A small helical binder has to pay for the water it displaces from its target. On a site that mixes hydrophobic side chains with charges and exposed backbone, that means covering the oily parts closely while leaving the polar groups with suitable partners. The target here was a DUF4180 domain-containing protein from Oscillospiraceae, and the binder was a 66-residue minibinder.

Target sequence: MVNIEIKENVAIVRPARPIADSKDALDVIHSVRFQTGRNNMLLERGAFVPEMFDLSTGVVTQVLKAFVDEKMRLAIVGDLYDCYQSSMRDVIFTCNRSNQVSFWETEAEGLAWLNKR

Starting binder sequence: SALEIVFEMEERATRSAREFMERLEAEYEARGGEDEEEFDRIANQGLADLLDGLAPIDEIRARILA

Predicted starting complex, target first:
Amino acid sequence: MVNIEIKENVAIVRPARPIADSKDALDVIHSVRFQTGRNNMLLERGAFVPEMFDLSTGVVTQVLKAFVDEKMRLAIVGDLYDCYQSSMRDVIFTCNRSNQVSFWETEAEGLAWLNKR
Amino acid sequence: SALEIVFEMEERATRSAREFMERLEAEYEARGGEDEEEFDRIANQGLADLLDGLAPIDEIRARILA
């Protein structure tokens, strides 16, 4: 079961279980698209397994490829302090320059980025 | 070893981010940031390149951990 709140063109989503791989990501993407017709999604950092934020596990690669391939724009929000101490910093910088995926510390920042395009 | 694979993934992410930023800076110097469509294309390609570059290492890591 997926809890979805809509603000303007954005679906704010709270998955029933943490997203751990590409299959989990695709299930959420398809459910949100079917239920809301939105192509902009906001997820809190806690919506993902902790391994998402350790680049060496490969989880972030699988999950982000699913969102990019399905053309679901994604903002991830939450505390990024530990990511800036690791190679996730480079992933975040690359994503935040794109129009497809981004990382922010607050929901307001994520919504602003999603609504800008 | 597993540590060498982790190090390689981190090196690839850093190199990809650097190369991507160099391409954006070159487009800015050429057009002053006025061609927003070209910036978007470069930026989105940079993300695609990063994810493609990391995928093979993820597969190798999964085999080692199995």

All structures were computed, and every statement about binding is a prediction drawn from a modeled interface, with nothing measured.

In the starting model, the binder's first helix ran past target Leu55, Ser56, Ser87, Asp90, Thr94 and Arg97. Its second helix laid Leu47, Leu50, Leu51 and Leu54 against a largely hydrophobic surface including target Leu55, Leu64, Val68, Val91 and Val101. Binder Asp40 and Asp52 formed salt bridges with target Arg117 and Lys65, respectively. This design was the first reference, and each round's mutations were made in the binder and judged against the reference of the time.

Round 1 combined p.Thr14Val and p.Asp40Tyr, and the predicted verdict was reduced binding. Thr14 had hydrogen-bonded to target Asp90, and Asp40 had paired with target Arg117. Valine lacks the hydroxyl and tyrosine the charge needed to keep those interactions, but the variant could not be placed reliably, so neither mutation could be singled out.

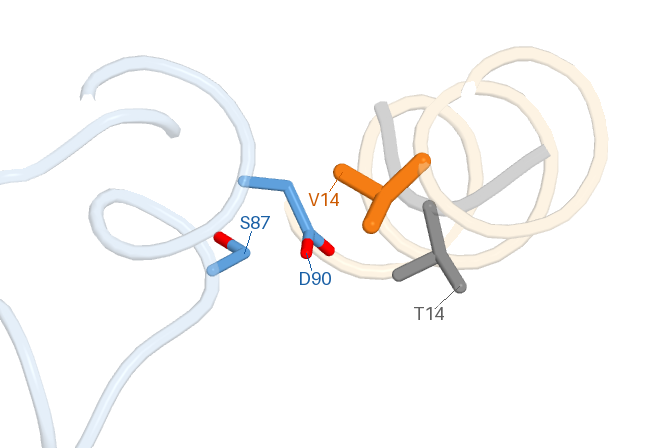
p.Thr14Val overlaid on the earlier pose near target Ser87 and Asp90, with the old side chain gray, the new one orange and target residues blue. Here and below, any dashes link polar atoms that lie close in one sampled model; the text goes by what most predictions agree on, which may be fewer bonds.

In round 2, the variant carrying p.Asn44Arg and p.Leu54Lys was a weaker predicted binder. On the second helix, Asn44 had hydrogen-bonded to the backbone of target Asn99, while Leu54 had rested against target Leu55. No dependable pose emerged. Long, charged side chains may have suited neither a short backbone bond nor a hydrophobic contact.

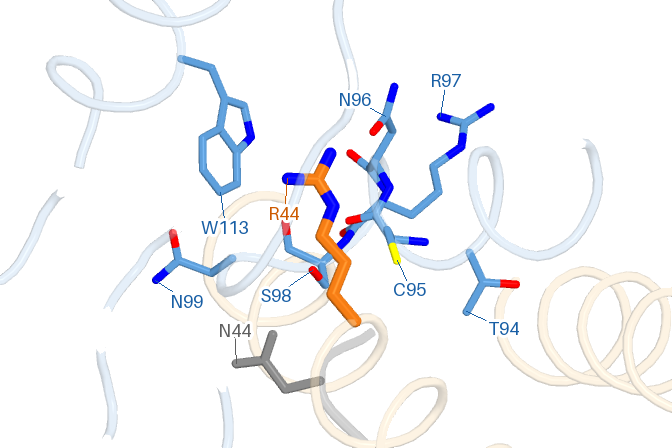
p.Asn44Arg overlaid on the earlier pose beside target Arg97, Ser98 and Asn99.

With p.Leu47Ala in place for round 3, the binder was predicted to underperform the reference. Leu47 had reached target Val68, Ser98 and Val101. The alanine variant had no trustworthy pose, suggesting that a methyl group left too much of this patch unfilled.

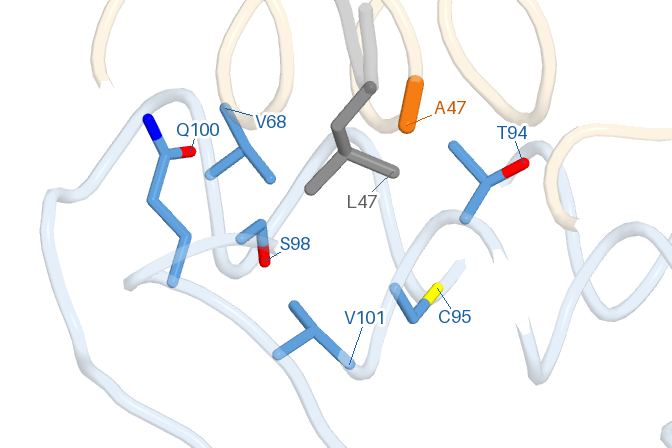
p.Leu47Ala overlaid on the earlier pose among target Val68, Ser98 and Val101.

The computed verdict on round 4, p.Thr14Val with p.Ala17Leu, was greatly improved binding. Val14 traded the hydrogen bond to target Asp90 for close contact with Asp90 and Val91, and Leu17 settled against target Thr94, which alanine had only grazed. The pose shifted, bringing binder Phe7 onto target Leu55, Ser56 and Ser87 as some contacts of binder Met9, Glu10 and Phe20 fell away. A closer fit along the first helix plausibly helped, although the credit could not be divided. The pair was carried forward as the reference.

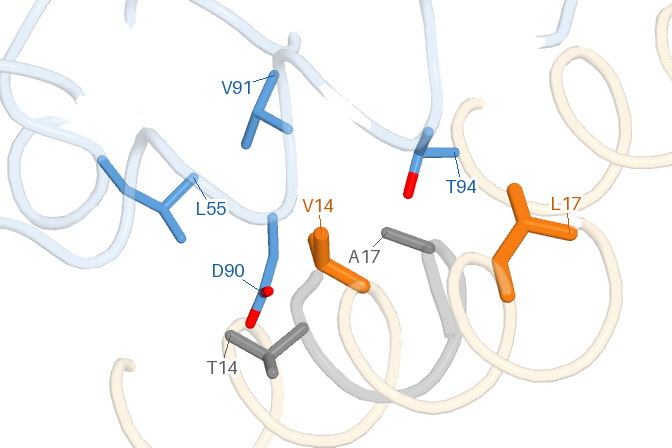
p.Thr14Val and p.Ala17Leu near target Asp90, Val91 and Thr94, with the old binder overlaid on the new pose.

Round 5 introduced p.Leu17Phe and p.Leu47Lys, giving a much weaker modeled binder. The two leucines had touched target Thr94 and Val68, respectively, and without them the binder's placement was uncertain. Burying a lysine charge is costly, which made position 47 a suspect, though the bulkier ring at 17 could also have contributed.

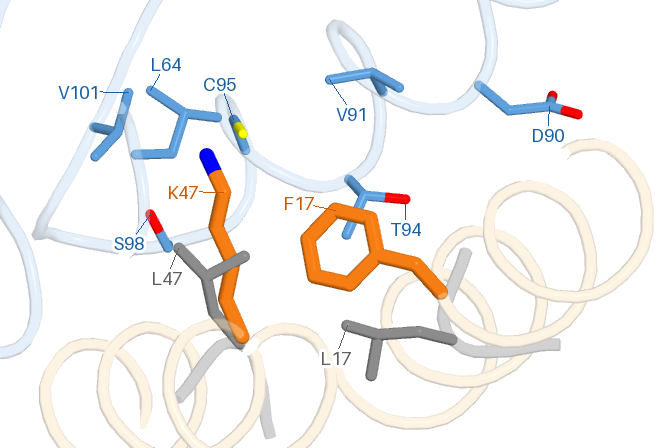
p.Leu47Lys and p.Leu17Phe overlaid on the earlier pose near target Leu64, Thr94 and Val101.

With p.Arg18Tyr and p.Arg61Asp in round 6, the binder fell far behind the reference in the prediction. Arg18 had formed a salt bridge with target Asp90 and leaned on Phe93, despite the nearby positive charges of target Arg89 and Arg97. Arg61, toward the end of the second helix, had hydrogen-bonded to the backbone of target Ser56. No reliable complex was obtained, perhaps because tyrosine cannot form that salt bridge and aspartate cannot act as arginine's hydrogen-bond donors do.

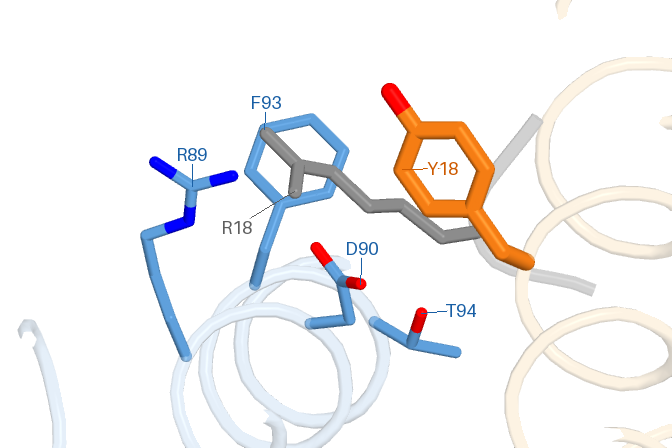
p.Arg18Tyr beside target Arg89, Asp90 and Phe93.

For p.Glu10Arg and p.Leu51His in round 7, the predicted verdict was sharply reduced binding. Glu10 had only skimmed target Leu55 and Ser56, whereas Leu51 had nestled among target Thr61, Leu64, Lys65 and Val68. The pose could not be established. A polar ring in that hydrophobic seat seemed the likelier problem, but it was not tested alone.

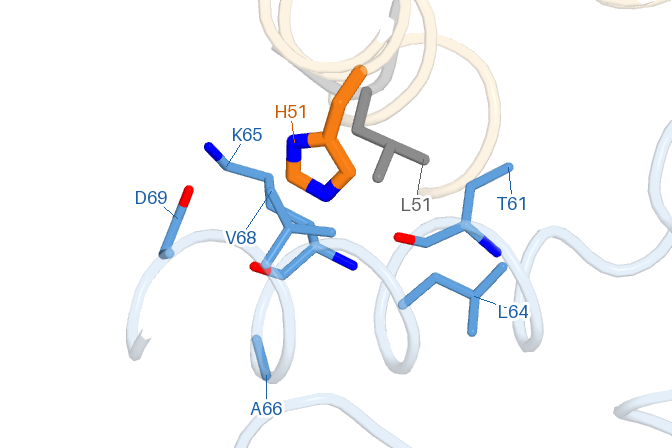
p.Leu51His overlaid on the earlier pose among target Thr61, Leu64, Lys65 and Val68.

The round 8 variant, p.Leu17Phe with p.Arg18Lys, was expected to bind more weakly. Phe17 still met target Thr94, and Lys18 still touched target Asp90 and Phe93, but the salt bridges from binder positions 15 and 18 to Asp90 both disappeared. Binder Met21 also lost contact with Thr94. The ring may have crowded its neighbors, or the shorter lysine may have fitted less well.

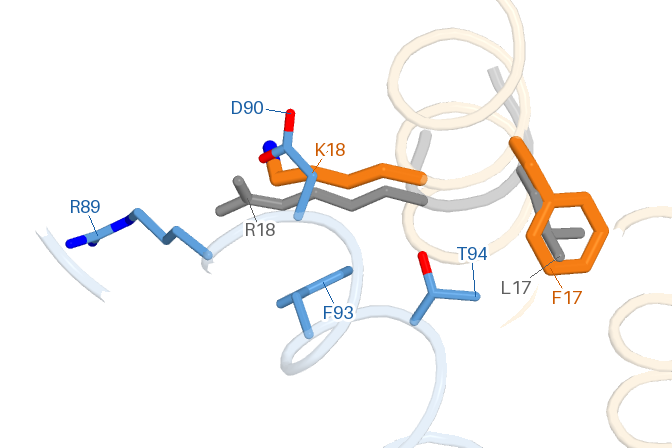
p.Arg18Lys and p.Leu17Phe beside target Asp90, Phe93 and Thr94.

With p.Arg61Tyr alone in round 9, the binder was computed to underperform the reference by a wide margin. Tyrosine lay against target Ser56 but lost the bond to its backbone and the contact with Thr57. Farther away, binder Phe7 left target Ser87 and binder Leu47 left target Val68. Arginine's flexible reach to the backbone thus appeared to steady more than its own corner of the interface.

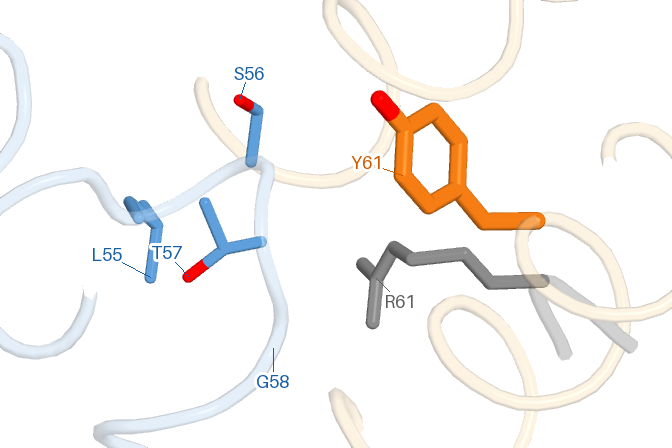
p.Arg61Tyr beside target Ser56 and Thr57.

The modeled verdict on p.Phe39Tyr in round 10 was improved binding. Phe39, on the second helix, had made no lasting contact with the target, while Tyr39 hydrogen-bonded to the backbone of target Arg97. The residues differ only by a hydroxyl, so that new bond was the natural explanation. This variant became the reference.

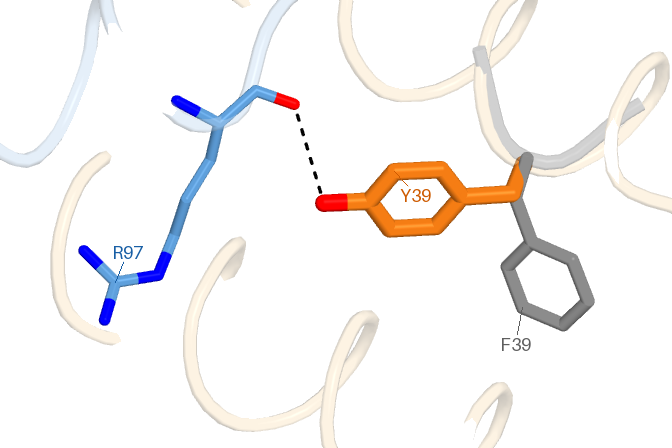
p.Phe39Tyr beside target Arg97.

Round 11 paired p.Glu11Lys with p.Arg61Ala and produced a weaker predicted binder. Lys11 touched target Ser87 as glutamate had, but Ala61 made no persistent target contact, and binder Phe7 again parted from Ser87. Losing the backbone bond to target Ser56 fitted the round 9 result, although the charge reversal at 11 might also have mattered.

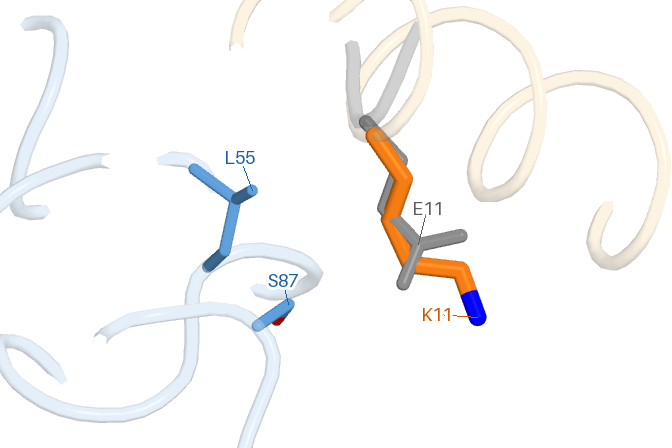
p.Glu11Lys near target Leu55 and Ser87.

With p.Glu36Tyr in round 12, the binder was predicted to trail the reference. Glu36, on the second helix, had only brushed target Arg117, and tyrosine made fuller contact with it. The contacts therefore did not explain the decline, though removing a negative charge near that arginine was a possible cost.

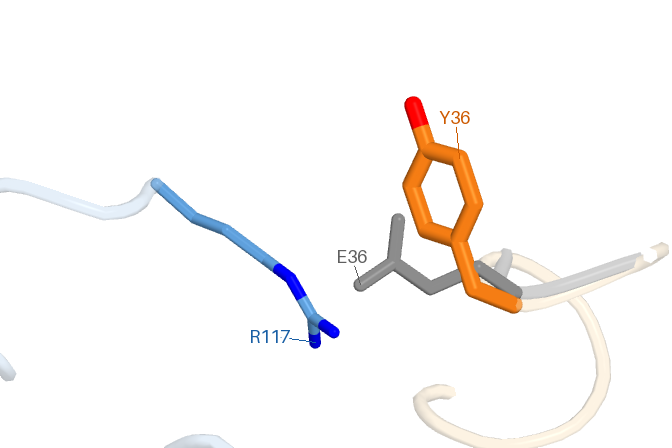
p.Glu36Tyr beside target Arg117.

The computed verdict on round 13, p.Glu11Asp with p.Arg61Asp, was greatly reduced binding. Glu11 had lain against target Ser87, and Arg61 had held the backbone of target Ser56. As in round 6, a variant with Asp61 had no credible pose. That recurrence cast suspicion on the acid at 61 without clearing the shorter side chain at 11.

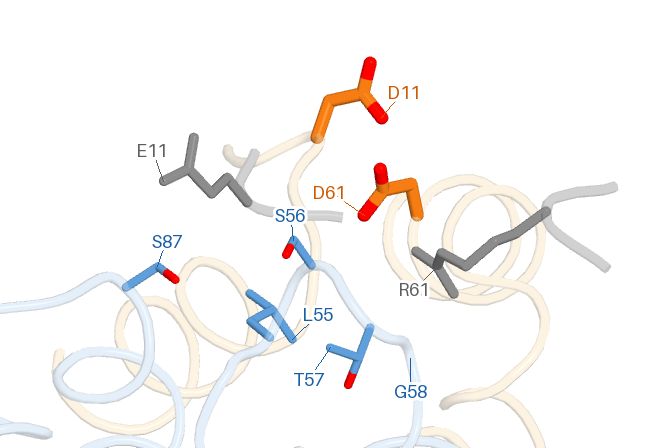
p.Arg61Asp and p.Glu11Asp overlaid on the earlier pose near target Ser56, Thr57 and Ser87.

In round 14, p.Arg15Leu and p.Arg18Lys made a weaker binder in the model. Leu15 gave up the salt bridge to target Asp90 and scarcely reached it. Lys18 kept its own bridge this time, showing that lysine could make one. Added contacts from binder Asp40 to target Arg117 and binder Leu47 to target Val101 evidently did not compensate, perhaps because less positive charge now faced Asp90.

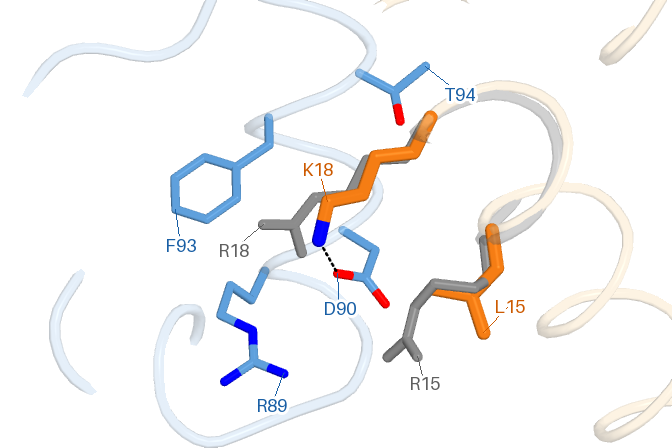
p.Arg18Lys and p.Arg15Leu near target Arg89, Asp90 and Phe93.

With p.Leu47Tyr and p.Ala48Ser in round 15, the binder was predicted to fall well short of the reference. Tyr47 hydrogen-bonded to the backbone of target Leu64 and touched Val68, Cys95, Ser98, Gln100 and Val101, while Ser48 lost alanine's faint contact with Val68. Meanwhile, binder Phe7 left target Leu55 and Ser87, and binder Arg15 lost its bridge to Asp90. The large ring may have gained local contact at the expense of the first helix's fit.

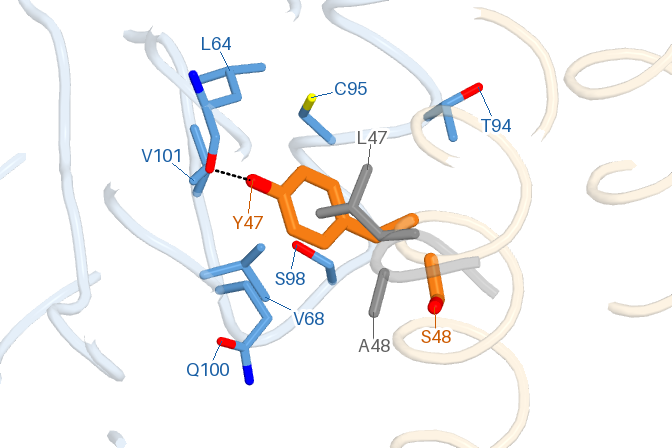
p.Leu47Tyr and p.Ala48Ser near target Leu64, Val68, Cys95 and Val101.

For p.Leu17Thr and p.Asp40Tyr in round 16, the predicted verdict was greatly improved binding. Thr17 preserved the contact with target Thr94. Tyr40 surrendered the salt bridge to target Arg117 and lay across Ser98 and Asn99. Binder Met21 and Glu22 gained target Phe93, and binder Glu10 gained target Leu55, while Phe7 and Glu11 lost some contact. The smaller threonine may have let the first helix reseat as tyrosine covered the target loop, but neither effect was isolated. Since p.Asp40Tyr had also been part of round 1, its value may have depended on its surroundings. Both mutations entered the reference.

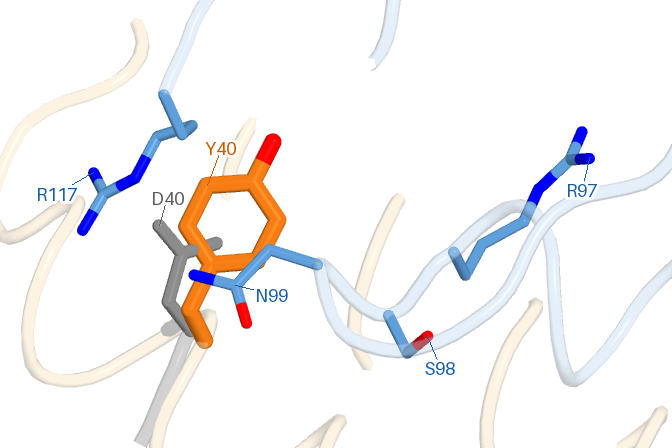
p.Asp40Tyr near target Ser98, Asn99 and Arg117.

The round 17 variant, p.Arg18Gly with p.Tyr39Ser, was a far weaker predicted binder. Gly18 lost target Asp90 and Phe93, and Ser39 hydrogen-bonded to target Arg97 in place of tyrosine's bond to its backbone. The pose moved, taking binder Thr17 to target Tyr84 and Trp104 and stripping contacts from binder Glu10, Glu11 and Val14. Removing these long side chains, with glycine also tending to loosen a helix, probably unseated the binder.

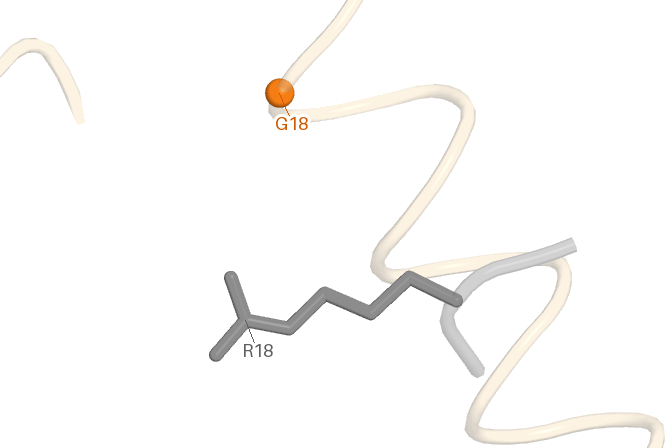
p.Arg18Gly, with the old binder overlaid on the new pose.

The best design overall was the round 16 reference, which differed from the start by p.Thr14Val, p.Ala17Thr, p.Phe39Tyr and p.Asp40Tyr. It was predicted to bind far better than the starting design, with a confidently modeled interface.

Final binder sequence: SALEIVFEMEERAVRSTREFMERLEAEYEARGGEDEEEYYRIANQGLADLLDGLAPIDEIRARILA

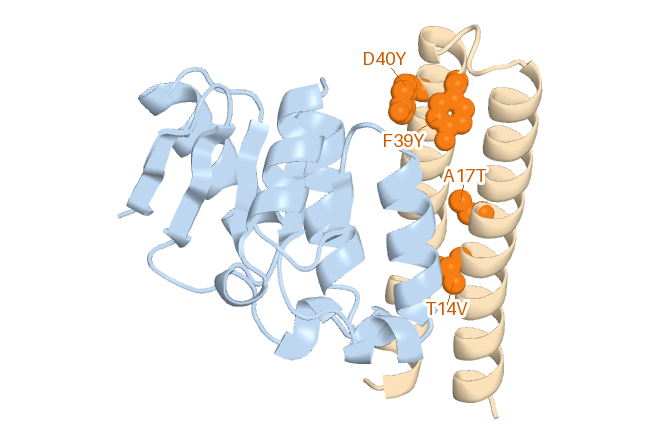
The whole final complex, with the target pale blue, the binder pale orange and side chains that differ from the start shown as orange spheres.

For this target, the predictions favored leucines at binder positions 47 and 51, facing the surface around target Leu64, Cys95 and Val101. They favored compact residues at binder 14 and 17 against target Val91 and Thr94, and arginines at binder 15 and 18 near target Asp90, with Arg18 forming the salt bridge in the final model. Exposed target backbone was best served by binder Tyr39 at Arg97, Asn44 at Asn99 and Arg61 at Ser56, with binder Tyr40 covering the Ser98–Asn99 loop. Single mutations supported Leu47, Tyr39, Arg61 and Glu36, the last of which finally paired with target Arg117; the other preferences rested on paired changes. The predictions argued against shrinking, charging or enlarging Leu47, putting polar side chains in place of the other interface leucines of the second helix, and replacing Arg18 or Arg61. They also gave no reason to add an aromatic ring merely because it would touch more of the target.